The target is small ribosomal subunit protein uS17 from Leptospirillum: MSNNPSEVTSSKKIATLQGIVVSNKMMKTVVVEVRRRVLHPLYHKVVSKRSRIKAHTEEQIDIGTEVQLMSTRPISKDKSFKVIKIVSKPKLAESNLGR

The starting binder is a 126-residue nanobody: QVQLVESGGGLVQAGGSLRLSCAASGRTDSIVLMGWFRQAPGKEREIVGAIFSSGDDTYYADSVRGRVTISRDYAQNTVYLQMNSLKPEDTAVYYCAALVAVPNYSSPYDTYEYYWGQGTQVTVSS

Backbone model:
């Protein structure tokens, strides 16, 4: 018997990140490099910051693959994300003339 | 906005060595990694190895482990692939690739885009 009332909030955001797999040498874990733009507090201009995040995955994912991550409860001390989607793999769909 | 020029391909006997070069030009400051991919007829493109812009981190596919080395000349924005102990199954078109971080104005997070060279044929005769 369920006693969970339906609870609707106007917005339910799940923190997601997008980045590139830079290491796949650990069991069920990839390291993903996430690059984001932030306003520098001293210079008041937009700069890029890079982070490397450990994420859980049940699939083997090749280096250079673009993935989407979702925040989870901590799986370990330094792993609180999981891979939820493979966004793209390296491919020649675009011209190989460097366009 | 990145242009890649490969060189060094050709015909080589099994057991031989070959060195590929890839010079990058244009807006190279956003490159996250440079690397080498190869595609044999009838097969999907596969990574051979890569070197990351932030340090000396390298990656090599299992199929070439112990037989290839990637190195970088930072002054010339050039990446090299040294291939040794070549086998007929290494025959393929080898593509230099650069992975570039691209601003996404709908998000605080960049997206990523690959740029490719034209490819260079490597043929290993038995």
């Amino acid at each position: 018997m369920s006693n969970n009332p339906s609870e609707v909030t106007s917005s339910k955001k799940i923190a997601t990140l997008q980045g590139i797999v830079v290491s796949n040498k650990m069991m069920k874990t990839v390291v993903v490099e996430v690059r984001r733009r932030v306003l520098h507090p001293l210079y008041h201009k937009v700069v890029s910051k890079r982070s490397r995040i450990k994420a859980h995955t049940e699939e083997q994912i090749d280096i250079g693959t673009e993935v989407q991550l979702m925040s989870t409860r901590p799986i370990s001390k330094d792993k609180s994300f999981k891979v939820i989607k493979i966004v793209s793999k390296p491919k020649l769909a675009e011209s190989n003339l460097g366009r | 906005q990145v242009q890649l020029v490969e060189s060094g391909g050709g015909l080589v006997q099994a057991g031989g060595s070959l060195r590929l070069s890839c010079a990058a030009s244009g807006r190279t400051d956003s490159i996250v990694l440079m690397g080498w991919f190869r595609q044999a007829p009838g097969k999907e493109r596969e990574i051979v190895g890569a070197i990351f812009s932030s340090g000396d981190d390298t990656y090599y596919a299992d199929s070439v482990r112990g037989r290839v080395t990637i190195s970088r000349d930072y002054a010339q924005n050039t990446v090299y692939l040294q291939m040794n102990s070549l086998k007929p199954e290494d025959t393929a078109v080898y593509y230099c690739a650069a992975l570039v971080a691209v601003p996404n104005y709908s998000s605080p997070y960049d997206t990523y885009e690959y740029y490719w060279g034209q490819g260079t044929q490597v043929t290993v005769s038995s």

The site lies mostly on the target's strands, where Ile20 and Val22 offer hydrophobic surface and Arg35, Arg36, Arg37 and Arg52 supply positive charge. Loops add Lys25, Ile63 and a stretch from Pro90 toward the C-terminus. Numbering is sequential along each chain, not by an antibody scheme. All structures and binding effects here are computed, and none has been tested by experiment. Each trial is compared with the parent, the best design up to that point.

The first trial puts glutamate in place of Asp29 and asparagine in place of Ser30 in the binder's CDR1, with lysine in place of Tyr109 in CDR3. The starting design has no dependable pose, so their original contacts are unknown. These mutations render the binder less potent in the prediction. The variant is no easier to place, leaving no structural explanation.

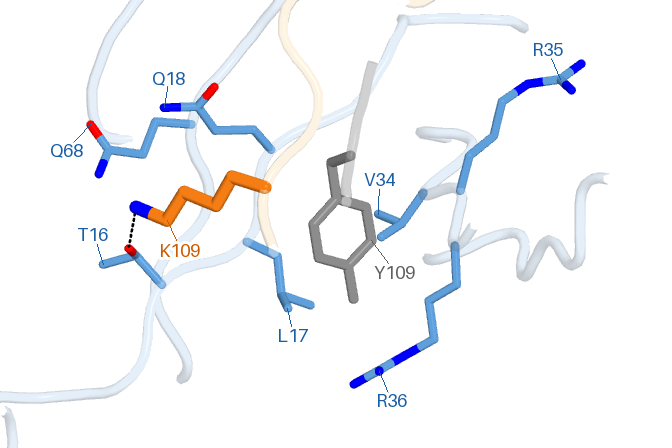
Lysine in place of Tyr109 near target Leu17, Gln18 and Arg36, with the old side chain gray, the new one orange and target residues blue. Only one of the repeated predictions is pictured each time, with dashes for its possible hydrogen bonds; the text follows the consensus of the predictions, so the two can differ.

Trial 2 has tryptophan in place of Phe52 in CDR2, and valine in place of Leu99 and leucine in place of Tyr115 in CDR3, again with no known contacts. The combination impairs predicted binding. The pose stays unresolved, and the three size changes cannot be judged separately.

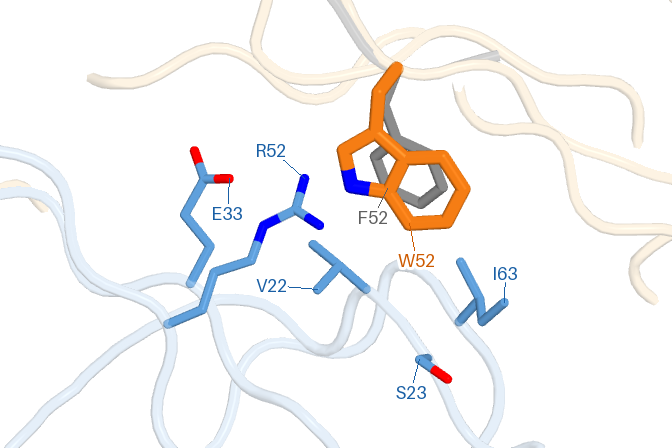
Tryptophan in place of Phe52, with target Val22, Glu33 and Arg52.

Trial 3 touches each CDR of the still unplaced starting design: methionine in place of Leu33, isoleucine in place of Phe52 and tyrosine in place of Asp110. Once these are made, the modeled interaction is strengthened, and this becomes the parent. A pose emerges, with Met33 against the target's Ile63 and Gly64, Ile52 on its Val22, and Tyr110 along its Arg35, Arg36 and Arg37. Aliphatic side chains plausibly suit the hydrophobic patch, and a ring can lie against the long stems of arginines, but the credit is shared.

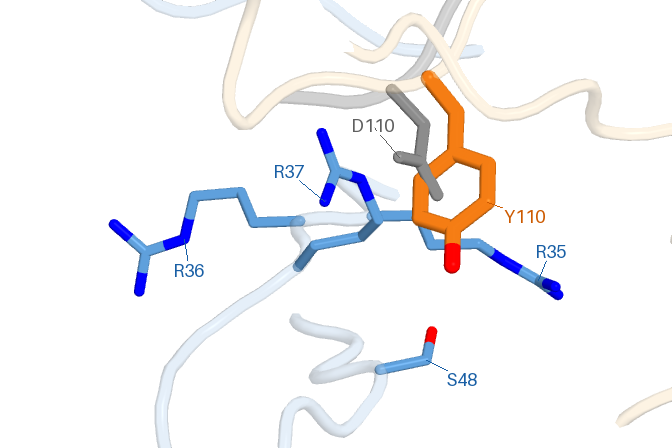
Tyrosine in place of Asp110, with target Arg35, Arg36, Arg37 and Ser48.

Trial 4 puts aspartate in place of Tyr105, glycine in place of Tyr109 and glycine in place of Tyr110. These CDR3 rings respectively graze the target's Arg37, rest on its Arg36 and span all three neighboring arginines. The likely effect is that binding gets much weaker. The pose is lost, probably because the mutations strip away packing surface while two adjacent glycines loosen the loop.

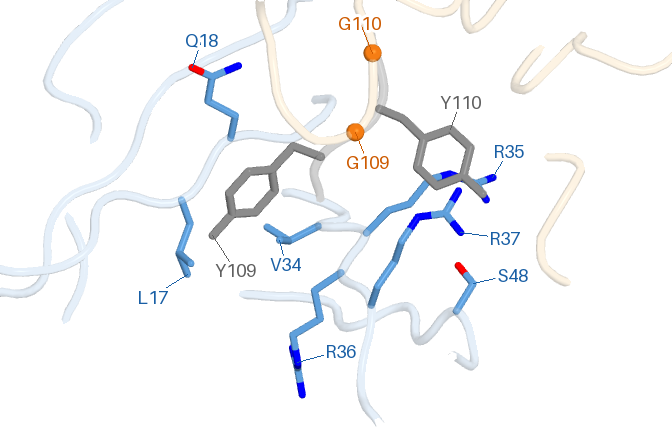
Glycine in place of both Tyr109 and Tyr110, with target Arg35, Arg36 and Arg37.

Trial 5 has asparagine in place of Thr58, valine in place of Leu99 and arginine in place of Tyr109. Thr58 hydrogen-bonds through its backbone to the target's Lys25, while Leu99 and Tyr109 lie on target Ile20 and Arg36. Predicted binding stays put, and the parent is kept. Val99 still meets Ile20, and Arg109 bonds to the backbone of target Thr16. Asn58 holds no steady contact and the binder's Asp57 loses its salt bridge to target Arg52, but gains at binder Met33, Tyr112 and Tyr114 may compensate.

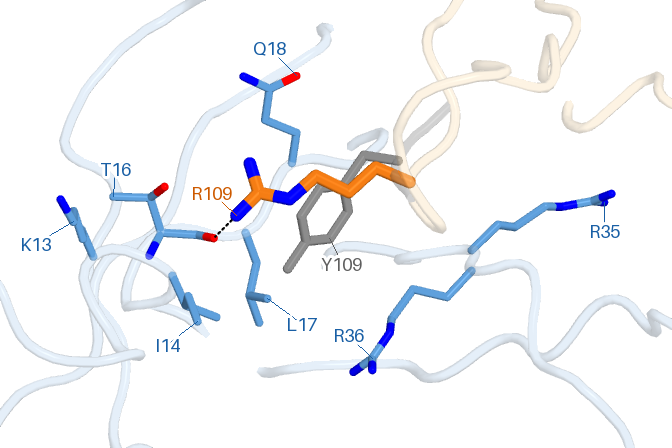
Arginine in place of Tyr109, with target Thr16, Gln18 and Arg36.

Trial 6 uses arginine in place of Ile52, phenylalanine in place of Tyr59 and phenylalanine in place of Tyr115. The originals respectively contact the target's Val22 and Ile63 and brush its Asn96. Modeled binding deteriorates, and no reliable pose remains. A positive charge on hydrophobic Val22, near the target's own Arg52, is a reasonable suspect, though two hydroxyls disappear as well.

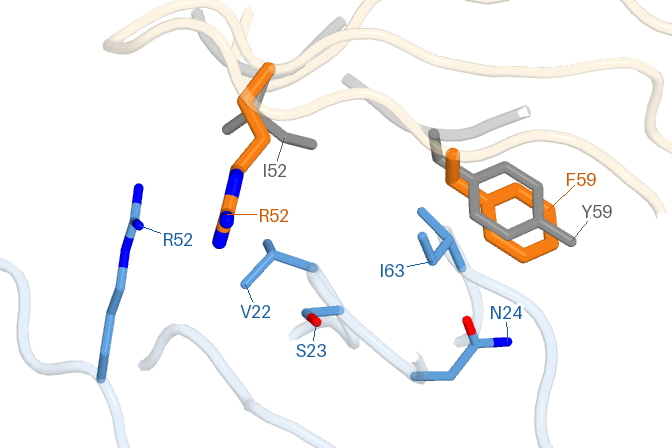
Arginine in place of Ile52 and phenylalanine in place of Tyr59, with target Val22, Arg52 and Ile63.

Trial 7 brings glutamine in place of Val32, histidine in place of Leu99 and glutamate in place of Tyr109. Val32 skims the target's Arg35, and the other two sit on its Ile20 and Arg36. The set renders the binder far less potent by prediction, with no settled pose. All three add polarity, and histidine seems a poor partner for Ile20, but none is tested alone.

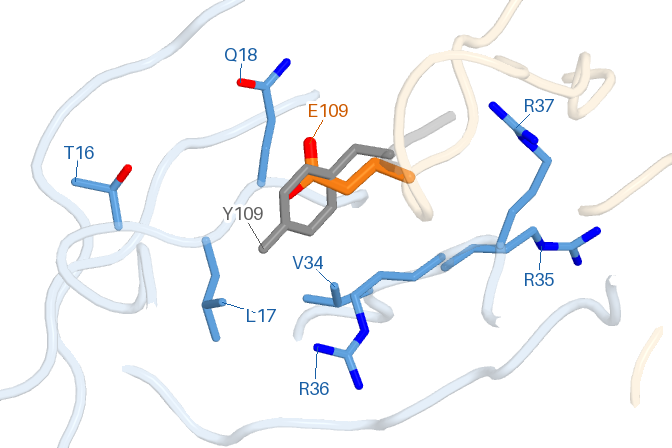
Glutamate in place of Tyr109, laid onto the parent's pose near target Leu17, Val34 and Arg36.

Trial 8 puts arginine in place of Tyr109 and glutamine in place of Tyr110, the pair covering the target's Arg35 to Arg37. This impairs computed binding, and the pose becomes uncertain. Since Arg109 is tolerated in trial 5, alongside different mutations, suspicion falls mainly on losing the ring at 110.

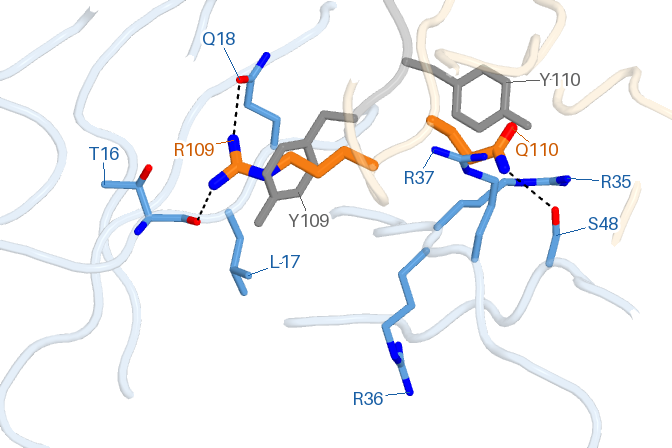
Arginine in place of Tyr109 and glutamine in place of Tyr110, with target Arg35, Arg36 and Arg37.

Trial 9 changes the same pair on the same arginines, with glutamate in place of Tyr109 and aspartate in place of Tyr110. Once both are made, the predicted interaction is undermined, and the binder cannot be placed reliably. Opposite charges might seem a natural match, but they apparently cannot replace aromatic packing here, perhaps because exposed arginines are already well hydrated.

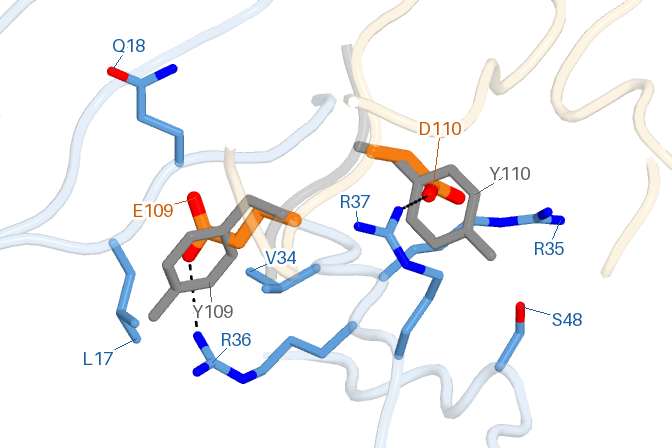
Glutamate in place of Tyr109 and aspartate in place of Tyr110, with target Arg35, Arg36 and Arg37.

Trial 10 is a single mutation, isoleucine in place of Leu99, which rests on the target's Ile20. The likely effect is that binding gets stronger, and Ile99 is carried forward. It keeps Ile20 and also reaches target Gly64. Elsewhere, binder Met33 picks up target Val22, Tyr112 meets target Gly19, and Tyr110 forms a backbone-to-backbone hydrogen bond with target Arg35. The two side chains are isomers, so shape is the probable reason: moving the branch may seat the loop more snugly.

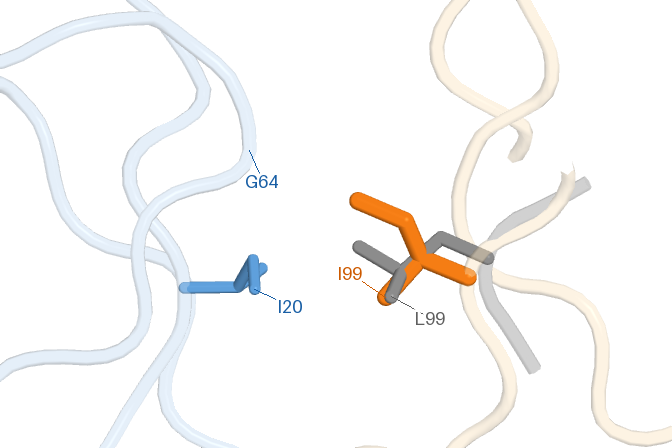
Isoleucine in place of Leu99, with target Ile20 and Gly64.

Trial 11 has asparagine in place of Tyr59, which lies on the target's Ile63, and glutamine in place of Tyr109, now against its Leu17, Val34 and Arg36. Predicted binding goes down, so both are dropped. Asn59 still touches Ile63. Gln109 keeps Leu17 and bonds to the target backbone at Thr16 and Gln18, but leaves Val34 and Arg36. The new bonds may not repay the combined loss of two rings.

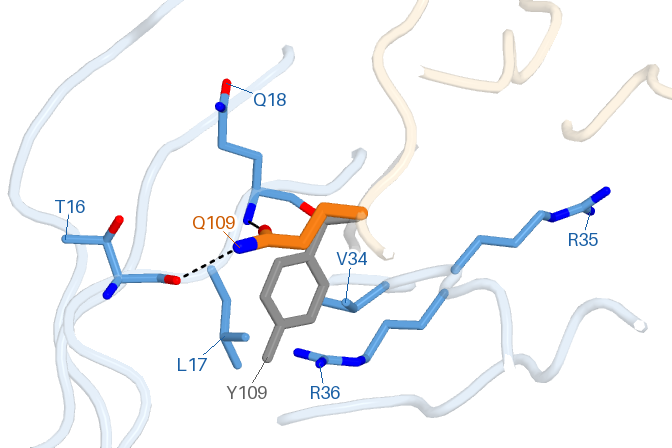
Glutamine in place of Tyr109, with target Thr16, Leu17 and Gln18.

Trial 12 puts tryptophan in place of Ser107 and glutamate in place of Tyr114, both in CDR3. Ser107 only grazes the target's Arg37, whereas Tyr114 bonds to target Ser88 and the Gly64 backbone and leans on Lys89 and Pro90. Modeled binding improves, giving a new parent with a shifted pose. Trp107 covers target Arg37, Val38 and Val46, while Glu114 lies against target Pro90 and Lys91 and bonds to the backbone of Lys91 and Leu92. The binder's CDR1 gains backbone bonds to target Arg35, and its Val32 reaches target Ile20, although Met33 and Tyr109 give up some packing. Either mutation could be responsible, through added surface or through a carboxylate well placed to accept backbone hydrogen bonds.

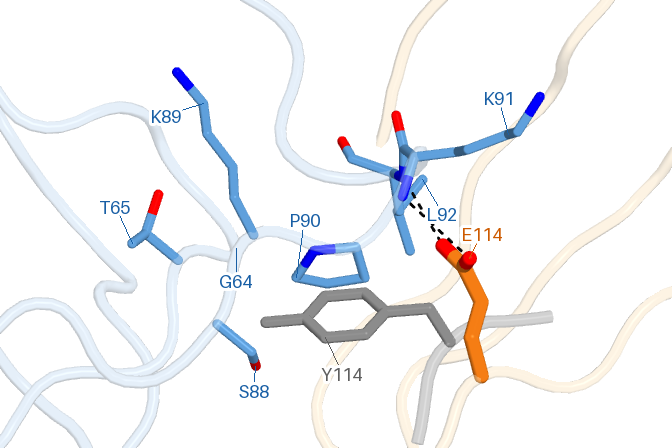
Glutamate in place of Tyr114, with target Ser88, Pro90, Lys91 and Leu92.

Trial 13 combines aspartate in place of Gly55 and threonine in place of Asp57 in CDR2 with alanine in place of Tyr109. Gly55 hardly meets the target's Arg52, Asp57 forms a salt bridge with it, and Tyr109 now bonds through its backbone to target Arg37. The combination renders the binder more potent in the model and becomes the parent. Asp55 takes over the salt bridge and also packs against Arg52, leaving Thr57 without a steady partner. Ala109 keeps the backbone bond, suggesting the ring is dispensable in this pose. Binder Pro108 gains target Gln18, while bonds to the target's C-terminal tail are lost. A better-placed acid may explain the gain, though it is not isolated.

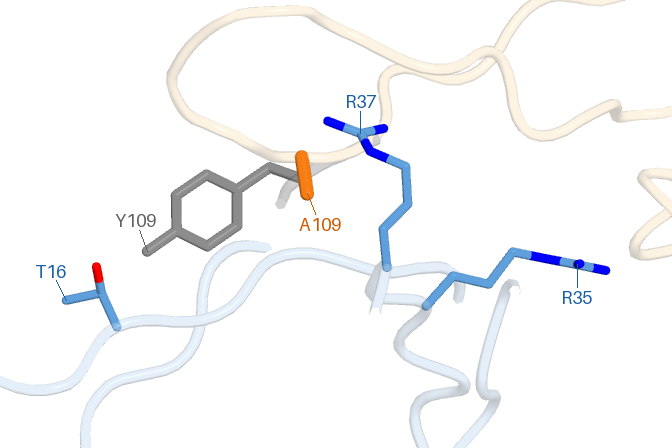
Alanine in place of Tyr109, with target Thr16, Arg35 and Arg37.

Trial 14 has aspartate in place of Ser106, which has no regular partner, and serine in place of Thr111, which brushes the target's Glu66. The pair doesn't appreciably move predicted binding and is not kept. Asp106 only skims target Arg37, and Ser111 makes no lasting contact. Nearby CDR3 residues trade some contacts, but both mutated positions appear peripheral.

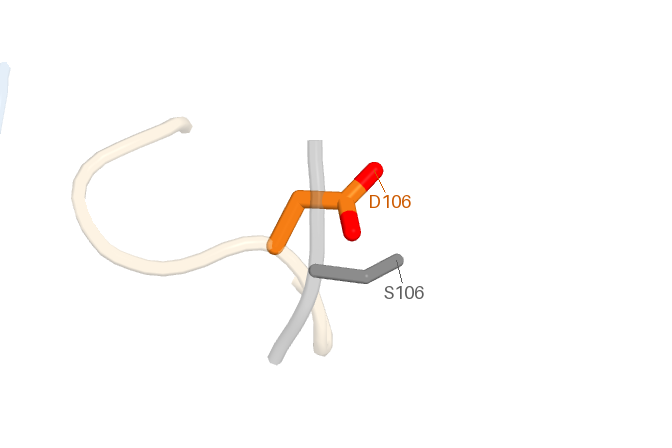
Aspartate in place of Ser106, with no target residue close enough to draw.

Trial 15 repeats aspartate in place of Ser106 and serine in place of Thr111, adding glycine in place of Asp56, which has no steady contact in the parent. Once these are made, the modeled interaction is preserved, and the parent stands. Gly56 finds no partner either, and gains and losses elsewhere seem to cancel. An acid at 56 apparently adds little, despite sitting next to Asp55.

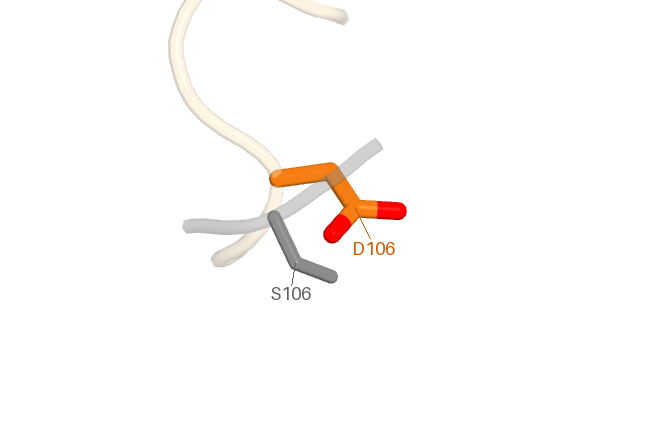
Aspartate in place of Ser106, again with no target residue near enough to show.

Trial 16 puts arginine in place of Ile31, which grazes the target's Arg35, and valine in place of Ile99, which nestles among its Ile20, Gly64, Pro90 and Leu92. The likely effect is that binding gets much weaker. Val99 keeps Ile20 and Leu92 but loses the other two, and Arg31 brings a like charge beside Arg35. Both could hurt. Valine is tolerated in trial 5, so any cost at 99 may reflect the fuller contacts in this pose.

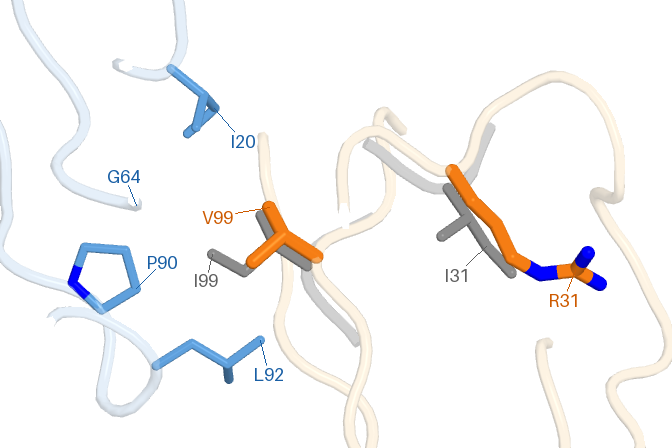
Valine in place of Ile99 and arginine in place of Ile31, with target Ile20, Gly64, Pro90 and Leu92.

Trial 17 uses tryptophan in place of Ile52, tyrosine in place of Thr57 and glutamine in place of Trp107. Ile52 sits on the target's Val22, Thr57 has no stable contact, and Trp107 now only brushes target Thr16, Gln18 and Gln68. Predicted binding goes down sharply, and the pose is lost. Two bulky rings may crowd CDR2. Tryptophan at 52 also accompanies the decline in trial 2, though never on its own.

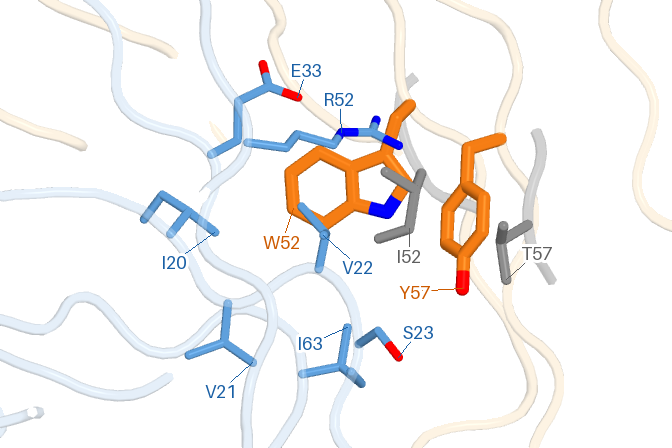
Tryptophan in place of Ile52 and tyrosine in place of Thr57, with target Val22, Arg52 and Ile63.

Trial 18 has threonine in place of Tyr59, tryptophan in place of Tyr110 and serine in place of Tyr112. Tyr59 bonds to the backbone of target Val22 and contacts Lys25, Ile63, Leu97 and Gly98. Tyr110 covers the target's three adjacent arginines and bonds to its Ser48, while Tyr112 lies across its Gly19, Ile20 and Glu66. Modeled binding deteriorates greatly. Thr59 retains only a glancing touch on Gly98, Trp110 loses Arg36 and the Ser48 bond, and Ser112 bonds to Glu66 but leaves Gly19. Binder Ile99 also slips off target Ile20. The tyrosines probably supply reach and packing that these replacements cannot collectively match.

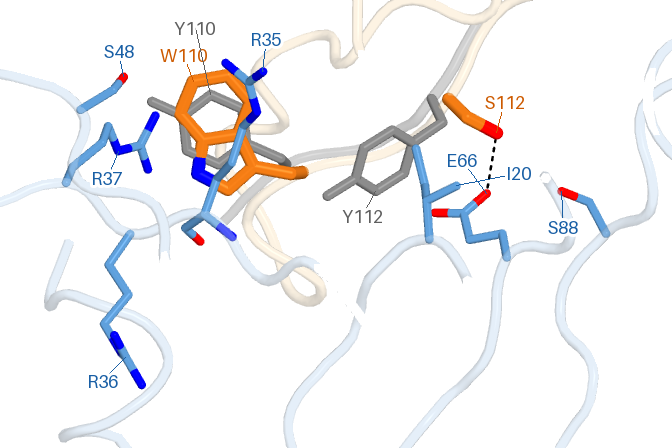
Tryptophan in place of Tyr110 and serine in place of Tyr112, with target Ile20, Arg35, Ser48 and Glu66.

The best design overall comes from trial 13 and carries the mutations of trials 3, 10, 12 and 13: QVQLVESGGGLVQAGGSLRLSCAASGRTDSIVMMGWFRQAPGKEREIVGAIISSDDTTYYADSVRGRVTISRDYAQNTVYLQMNSLKPEDTAVYYCAAIVAVPNYSWPAYTYEEYWGQGTQVTVSS

It is predicted to bind far better than the starting nanobody, with moderate confidence in the modeled interface.

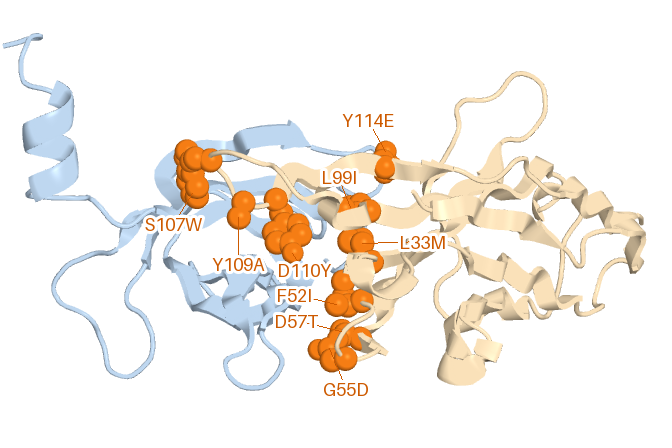
The final complex, with the target pale blue, the binder pale orange and side chains that differ from the start as orange spheres.

For this target, the predictions favor aliphatic side chains over the patch formed by its Ile20, Val22, Ile63, Gly64 and Leu92, supplied by binder Val32, Met33, Ile52 and Ile99. Only isoleucine at 99 has the support of a single mutation. They also favor tyrosines at binder positions 59, 110 and 112, with Tyr110 lying along target Arg35 to Arg37. Position 109 can be small, since it binds through its backbone in the final pose, as do binder Asp29 and Asn104. Acids are favored where they have a definite partner: binder Asp55 at target Arg52, and Glu114 at the backbone of target Lys91 and Leu92. Framework residues Phe37, Ile47 and Trp116 add packing on the target's C-terminal stretch, while binder positions 56, 106 and 111 appear tolerant.

The predictions disfavor, always within combined mutations, losing those three tyrosines, placing tryptophan or arginine at binder position 52, histidine at 99 or arginine at 31, and trading the ring at 110 for an acid merely because the target is basic there.